# Mutations of a nanobody against a DUF1033 family protein

The target was a DUF1033 family protein from Bacillota.

Target sequence: MAKWNVYLTKGEYEPWWFFEEWETSIQADYSFSEKEQALAKYQELAEELLRNYPNHQTKKDCILAAWNEEEIEYCEDCEDDIQTFHGLILFLDGEVYQPTPEEKETIFKTVLTFA

Starting nanobody (VHH), numbered sequentially along the chain: QVQLQESGGGSVQAGGSLTLSCAASGYGYTPYPMGWFRQAPGKENEGVAAIRVKSGRPTYADSVKGRFTISRDNAKDTVYLRMNSLKPEDTAIYYCASDVKDLETKKRGLYWGQGTQVTVSS

Co-folded model of the target and the binder:
């Protein structure tokens, strides 16, 4: 049985880096056995992120980063300003889902166009 | 404009070491990291390591932690990836990448180098 996960993330890195302990950035995990339900949730969340944040970037066809430049926290220990990124990730069986060419032109078109 | 130039790739036996370099220019201060992605043939890109420009704080993917070390030389605007205990699964094209604001164009975005091949034989 397939396992689909739609993750919303929040952290100091764009969601496509997947550094050590990246899972601690997960704010919500929507699990499905059915692909259509996972894709519908993904589209819903993608549209919400695109509405709520003025900056967006997409990598790997379906990993979306969204941010507001004002959402920056100064880290004294780092002597850096840390940009907060909101992310959206789609997993199939524990791996980043790779859309087919047809899916890129239909289901993922909005995300790819706004990137 | 931002320019990223990788070097240091090559072929080694499993258990060996290589150091990659990325010379960078044309960027200003940014809160975003500078780092390395890799792509094996027929596989997706994956992040390897990143280092923050001002502080030098490193971050690593689980698969390379303890084996790879990222560092930066501020005077030369160069980022290094020291790769030890190399395994055949580390075989990939390694790309230097940075999500920075270009000093000349004022555009922000992810910039990539041309990549450098690392091949690890069993």
């Amino acid at each position: 049985m397939a396992k689909w996960n739609v993750y919303l993330t929040k952290g100091e890195y764009e969601p496509w880096w997947f550094f050590e302990e990246w899972e601690t950035s997960i704010q919500a995990d929507y699990s499905f056995s059915e692909k259509e339900q996972a894709l519908a949730k993904y589209q819903e969340l993608a549209e919400e992120l695109l509405r709520n944040y003025p900056n967006h970037q997409t990598k790997k066809d379906c990993i979306l980063a969204a941010w507001n430049e004002e959402e920056i926290e100064y880290c004294e220990d780092c002597e850096d300003d840390i940009q907060t990124f909101h992310g959206l990730i789609l997993f199939l069986d524990g791996e980043v889902y790779q859309p087919t060419p047809e899916e890129k032109e239909t289901i993922f078109k909005t995300v790819l166009t706004f990137a | 404009q931002v320019q990223l130039q990788e070097s240091g790739g090559g072929s080694v036996q499993a258990g060996g070491s290589l150091t990659l370099s990325c010379a960078a220019s044309g960027y200003g201060y940014t809160p975003y990291p500078m780092g390395w992605f890799r792509q094996a043939p027929g596989k997706e890109n994956e992040g390897v390591a990143a280092i923050r420009v001002k502080s030098g704080r490193p971050t690593y993917a689980d698969s390379v932690k303890g084996r790879f070390t990222i560092s930066r030389d501020n005077a030369k605007d160069t980022v290094y990836l020291r790769m030890n205990s190399l395994k055949p699964e580390d075989t990939a094209i390694y790309y230097c990448a940075s999500d920075v604001k270009d000093l000349e164009t004022k555009k922000r975005g992810l910039y990539w180098g041309q990549g450098t091949q690392v091949t690890v034989s069993s």

All structures and binding effects described here were computed, and none was measured in an experiment.

## Round 1: S55→D and D99→N

The nanobody carrying S55→D in CDR2 and D99→N in CDR3 was predicted to bind more weakly than the starting design, which remained the template (the best design so far). S55 had hydrogen-bonded to target D80, while D99 lay near the like-charged target E14. The variant could not be placed reliably. Any relief from neutralizing position 99 may have been outweighed by a new negative charge beside target D80.

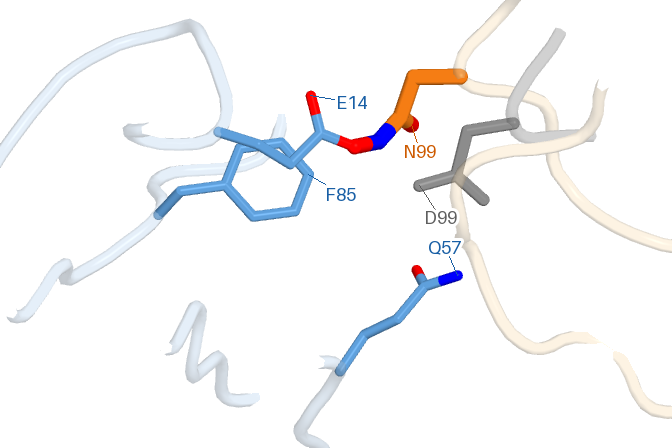
D99→N is shown with target E14, Q57 and F85; in close-ups the old side chain is gray, the new one orange and target residues blue. Dashes in these pictures mark polar contacts in a single prediction; the text follows the consensus of the predictions, so the two can differ.

## Round 2: Y29→F and R57→Y

Combining Y29→F in CDR1 with R57→Y in CDR2 was computed to be unfavorable, and the pair was dropped. Y29 had only grazed target D80 and D81, whereas R57 formed a salt bridge with target E12 and rested against target C78. No dependable pose emerged. Loss of the positive charge was a plausible cause, although the mutations were not separated.

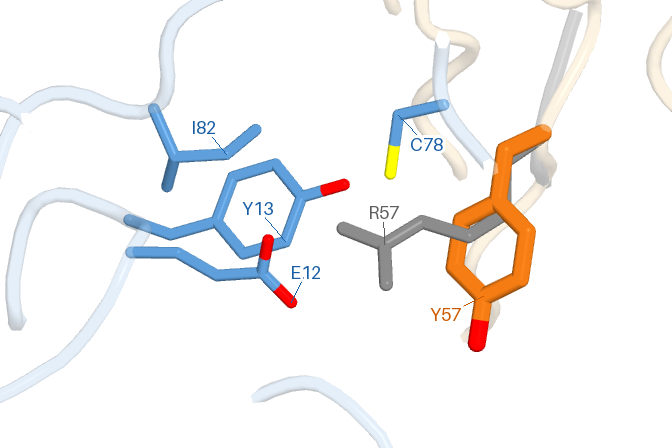
R57→Y is shown with target E12, Y13, C78 and I82.

## Round 3: Y29→H and S55→M

With Y29→H and S55→M, predicted affinity decreased, so the template was kept. The binding geometry was uncertain. Methionine is longer than serine and lacks its hydroxyl, so it probably could not reproduce the close polar fit to target D80. A contribution from the peripheral position 29 could not be excluded.

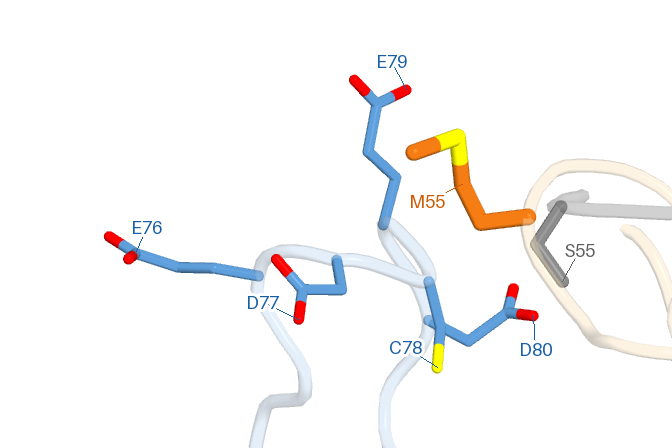
S55→M, overlaid on the earlier design's pose, is shown with target residues E76 through D80.

## Round 4: G35→A and R57→G

G35→A in CDR1 together with R57→G was predicted to be strongly deleterious and was not retained. The model found no convincing placement. Glycine removed the side chain that had paired with target E12 and would be expected to loosen CDR2. Alanine also added a methyl group where G35 had lightly brushed target W17.

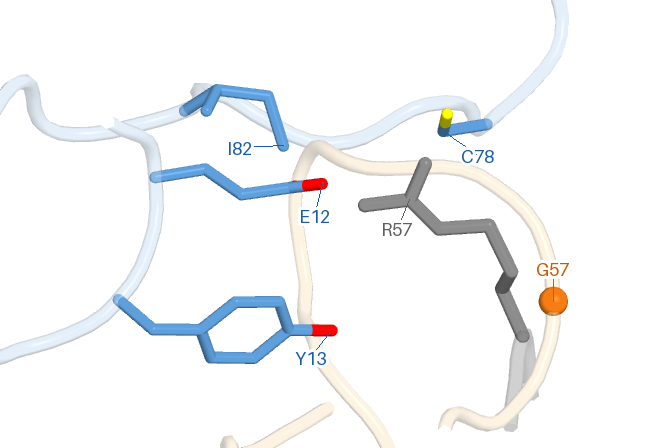
R57→G, overlaid on the earlier design's pose, is shown with target E12, Y13, C78 and I82.

## Round 5: R52→V

The CDR2 mutation R52→V decreased predicted affinity and was discarded. R52 had formed a salt bridge with target E12 while lying against target D80 and I82. The variant's pose was unresolved, but a short, uncharged valine presumably offered neither the reach nor the charge suited to this acidic patch.

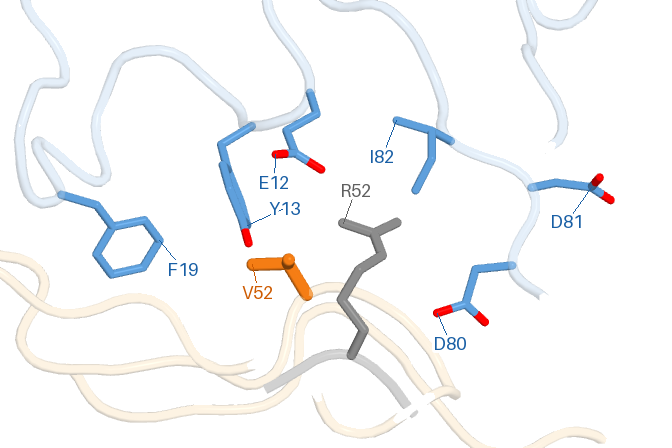
R52→V, overlaid on the earlier design's pose, is shown with target E12, Y13, F19, D80, D81 and I82.

## Round 6: D99→S and L110→M

The CDR3 pair D99→S and L110→M was computed to be favorable and became the template. S99 hydrogen-bonded to target E14, replacing a like-charge pairing. L110 had leaned on target Q57, whereas the more flexible M110 reached target W16 and W17 and made a backbone hydrogen bond to Q57. In the framework, N45 gained a hydrogen bond to target K59, although E44 came near the like-charged target E95. Either mutation could have supplied the gain.

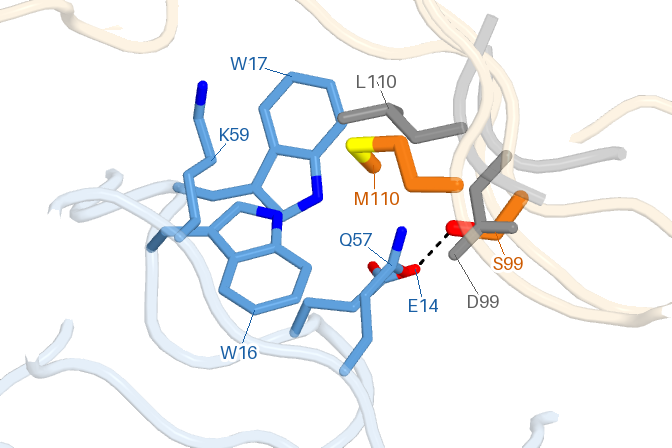
L110→M and D99→S are shown with target E14, W16, W17, Q57 and K59.

## Round 7: S55→G and K101→R

A variant with S55→G and the CDR3 mutation K101→R was predicted to bind much more weakly than the new template and was set aside. It had no trustworthy pose. K101 had made no persistent contact with the target and arginine preserved its charge, so loss of the serine hydroxyl beside target D80 seemed the likelier cause.

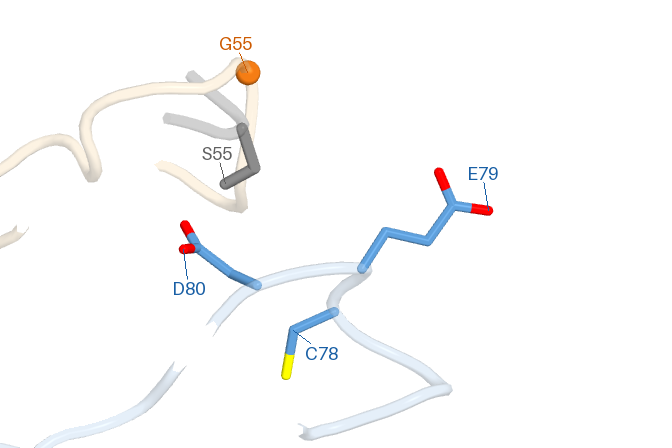
S55→G, overlaid on the earlier design's pose, is shown with target C78, E79 and D80.

## Round 8: S55→G

S55→G alone was computed to be strongly unfavorable, leaving the template unchanged. The complex was again poorly defined, showing that K101→R was not needed for a large loss. Glycine retains a backbone able to hydrogen-bond, so the result suggested that the serine side chain mattered, by engaging target D80 or steadying the loop.

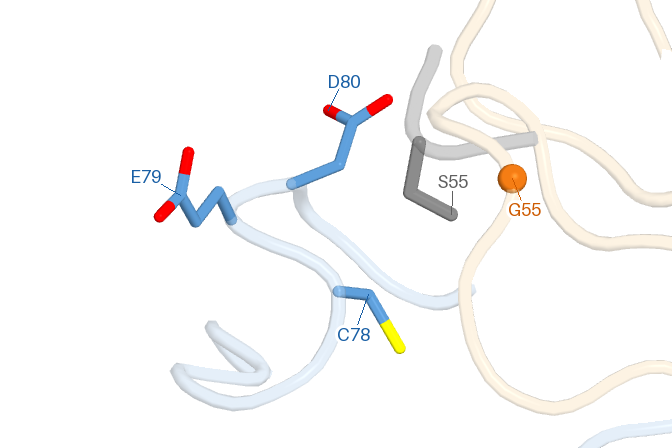
S55→G is shown with target C78, E79 and D80.

## Round 9: S55→G and V100→A

Predicted affinity decreased when S55→G was paired with V100→A in CDR3, and neither was kept. G55 no longer held target D80. R57 lost its salt bridge to target E12, R52 its hydrogen bond to the E12 backbone, and N45 its backbone hydrogen bond to target K60. The penalty was milder than for S55→G alone. The contacts did not explain this, since neither valine nor alanine at position 100 consistently touched the target.

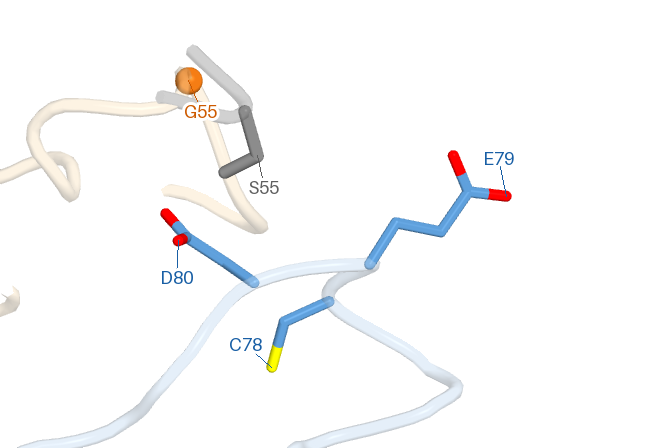
S55→G is shown beside target C78, E79 and D80.

## Round 10: P31→Q

P31→Q in CDR1 was predicted to be neutral and was not adopted. Proline had sat against target I72 and D81, while glutamine made only glancing contact with those residues and target Q83. In this template, the looser fit carried no evident cost.

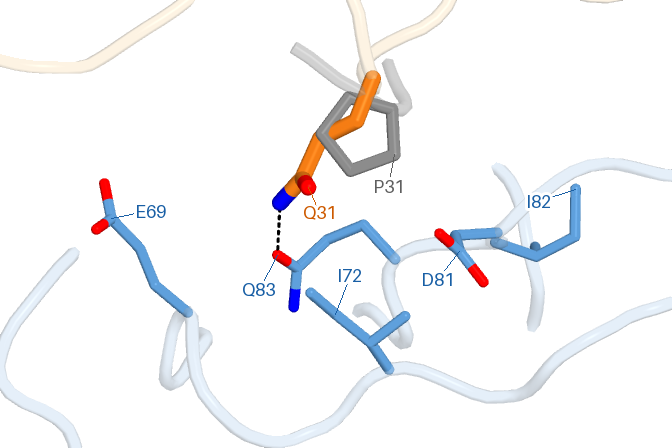
P31→Q is shown with target E69, I72, D81, I82 and Q83.

## Round 11: R57→L

Predicted affinity decreased sharply with R57→L, which was rejected. No reliable pose was obtained. Leucine offers nonpolar bulk but cannot form a salt bridge with target E12. This single mutation, consistent with the earlier tyrosine and glycine variants, suggested that the position needed a long, positively charged side chain.

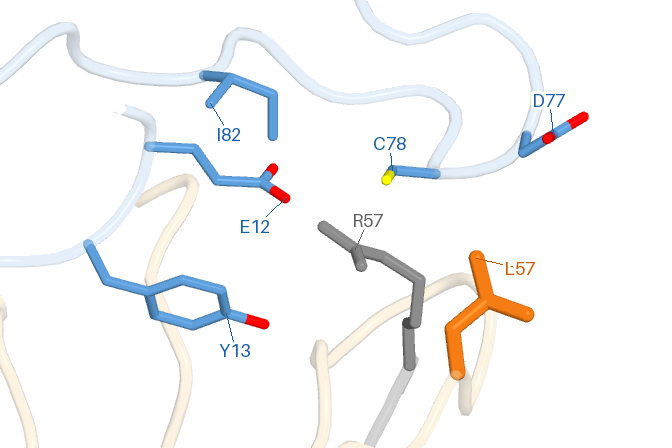
R57→L is shown with target E12, Y13, D77, C78 and I82.

## Round 12: Y29→S and S99→P

Y29→S with S99→P was predicted to be strongly deleterious, and the template stood. The variant's placement was uncertain. Proline removed the hydroxyl that had bonded to target E14 and may have distorted the base of CDR3. Serine at position 29 removed an aromatic ring that scarcely met the target but might have supported CDR1. Their effects could not be distinguished.

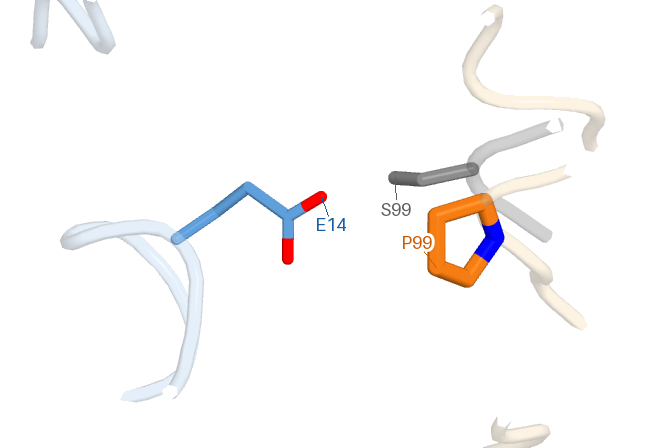
S99→P is shown with target E14.

## Round 13: K54→V

The nanobody bearing K54→V in CDR2 was predicted to bind more weakly and was not carried forward. K54 had lain against target D80, which valine hardly reached. Lysine probably suited this site through its length and its general attraction to the acidic surface.

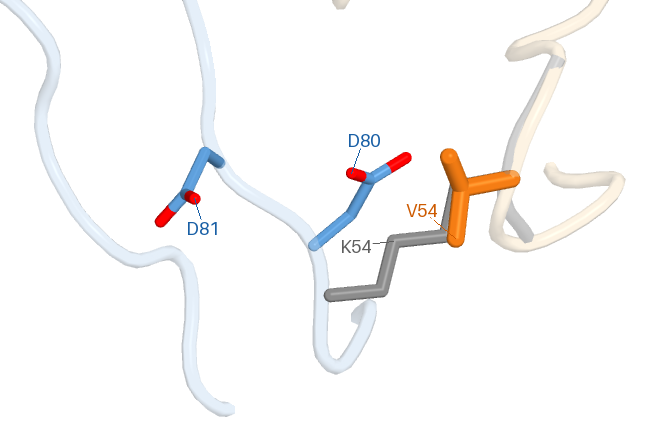
K54→V is shown with target D80 and D81.

## Round 14: S55→R

S55→R was computed to be unfavorable and was abandoned. Arginine gave up the hydrogen bonding to target D80 and merely skimmed target D77 and E79. Hydrogen bonds from Y32 to target W67, N45 to target K60 and R52 to the target E12 backbone also disappeared. K65 and M110 gained contact with target E20 and E14, respectively, evidently without compensating. Even a complementary charge thus seemed a poor substitute for a small hydroxyl group.

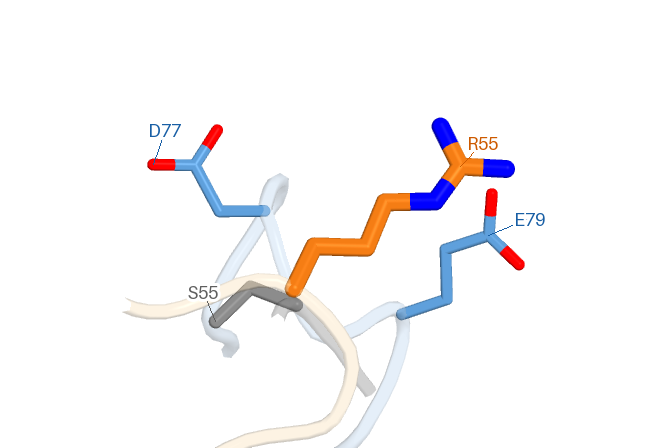
S55→R is shown with target D77 and E79, with the old binder overlaid on the new pose.

## Round 15: M110→Q

With M110→Q in CDR3, predicted affinity increased greatly, and this variant became the template. Methionine had contacted target W16 and W17, with a backbone hydrogen bond to target Q57. Glutamine kept that bond, hydrogen-bonded to W16, fitted against both W16 and target K59, and added a backbone hydrogen bond to K59. Its amide apparently supplied polar bonding that methionine could not, at a similar length.

In CDR1, P31 gained contact with target I82 and Q83, and Y32 hydrogen-bonded to Q83. The like-charge approach of E44 to target E95 vanished. So did the hydrogen bonds from N45 to target K59 and from S99 to target E14, suggesting that neither was essential.

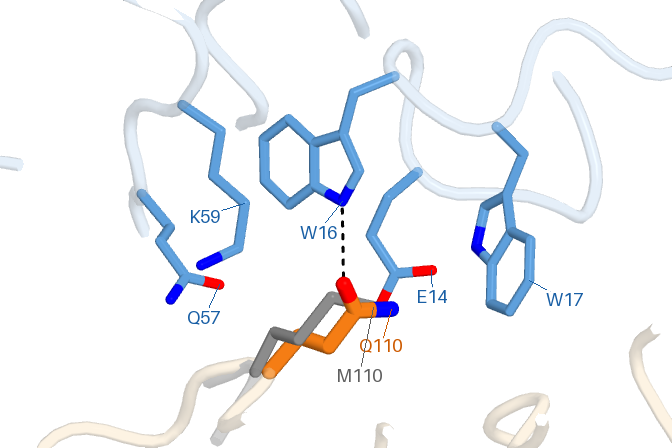
M110→Q is shown with target E14, W16, W17, Q57 and K59.

## Round 16: G109→R and Q110→L

The adjacent CDR3 mutations G109→R and Q110→L were computed to be highly unfavorable and were not kept. Leucine still touched target W16 but lost the hydrogen bonds to W16, Q57 and K59. Glycine had lightly contacted target Q57 and W67, and arginine only grazed target Q57 and A115. The nanobody shifted, pulling P31 away from target I72, D81 and I82 while forming contacts with target C78 and E20. Either the missing amide or the added bulk could have caused the shift.

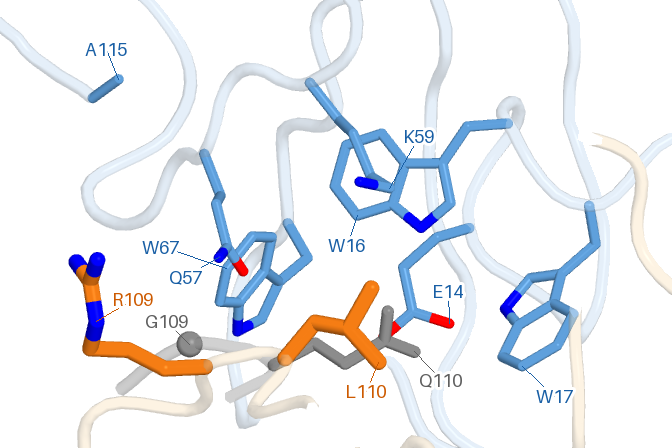
Q110→L and G109→R are shown with target E14, W16, W17, Q57, K59, W67 and A115.

## Round 17: P31→Y

P31→Y greatly decreased predicted affinity, so proline was retained. In this template, P31 nestled against target I72, D81, I82 and Q83, and its backbone hydrogen-bonded to that of Q83. Tyrosine kept only the I72 and D81 contacts, and the neighboring Y32 lost its hold on target W67 and Q83. New hydrogen bonds from S55 and Y60 to the target backbone at C78 and E20 did not make up the loss. The large ring probably disturbed the seating of CDR1.

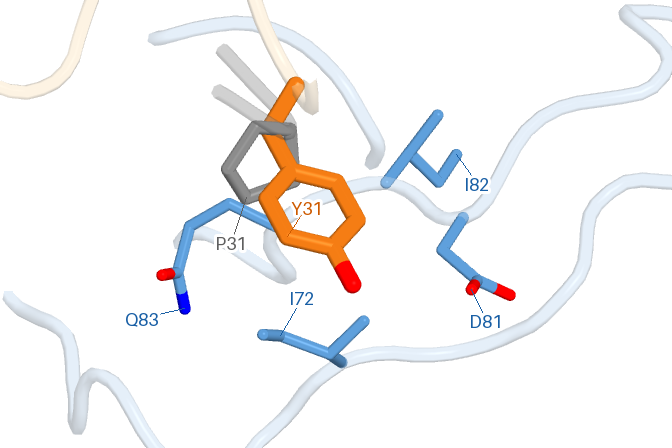
P31→Y is shown with target I72, D81, I82 and Q83.

## Round 18: P31→S

The P31→S variant was predicted to bind far more weakly and was also discarded. Serine contacted only target D81. Y32 separated from target W67 and Q110 lost its backbone hydrogen bond to target K59, although S99 regained its bond to target E14. Losses with both a small and a large residue suggested that proline's rigid shape mattered. Glutamine may have been tolerated in round 10 because that template had not yet formed the closer CDR1 fit.

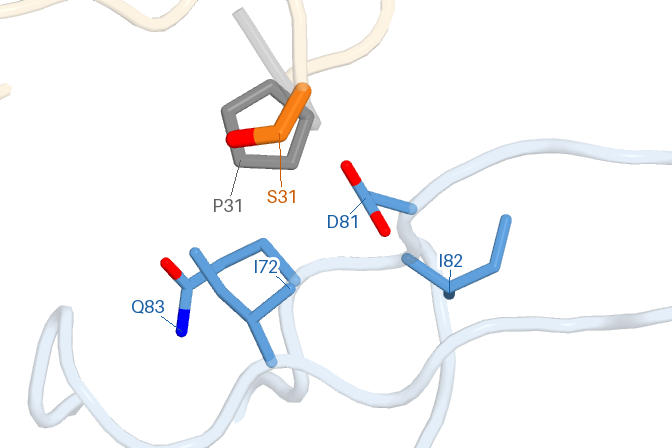
P31→S is shown with target I72, D81, I82 and Q83.

## The final design and the target's preferences

The best design came from round 15 and differed from the start by D99→S and L110→Q. It was predicted to bind far more tightly than the starting nanobody, with a confidently modelled interface.

Final sequence: QVQLQESGGGSVQAGGSLTLSCAASGYGYTPYPMGWFRQAPGKENEGVAAIRVKSGRPTYADSVKGRFTISRDNAKDTVYLRMNSLKPEDTAIYYCASSVKDLETKKRGQYWGQGTQVTVSS

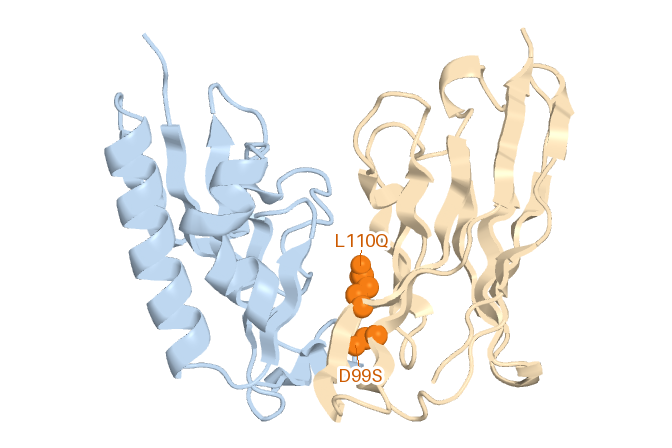
The whole final complex is shown with the target in pale blue, the binder in pale orange and the side chains that differ from the start as orange spheres.

The predictions favored positive, hydrogen-bonding side chains in CDR2: arginines at 52 and 57 to pair with target E12, and lysine at 54 and a small serine at 55 beside target D80. In CDR3, they favored glutamine at 110, linking target W16, Q57 and K59. Serine at 99 avoided a like charge near target E14, although its own benefit was never isolated. In CDR1, the final interface favored proline at 31 against target I72 and D81 through Q83, with Y32 lying on target W67, Q83 and F85.

Other modelled contacts were not tested by mutation. P33, F37, A50 and T59 covered the aromatic patch of target Y13, W16, W17 and F19, while K65 and R108 formed salt bridges with target E20 and E69, respectively.

The predictions argued against stripping positive charge from CDR2, replacing S55 with smaller or bulkier residues, or exchanging P31 for tyrosine or serine once Q110 was present. They also favored the polar amide at 110 over a hydrophobic side chain, even beside the target's tryptophans.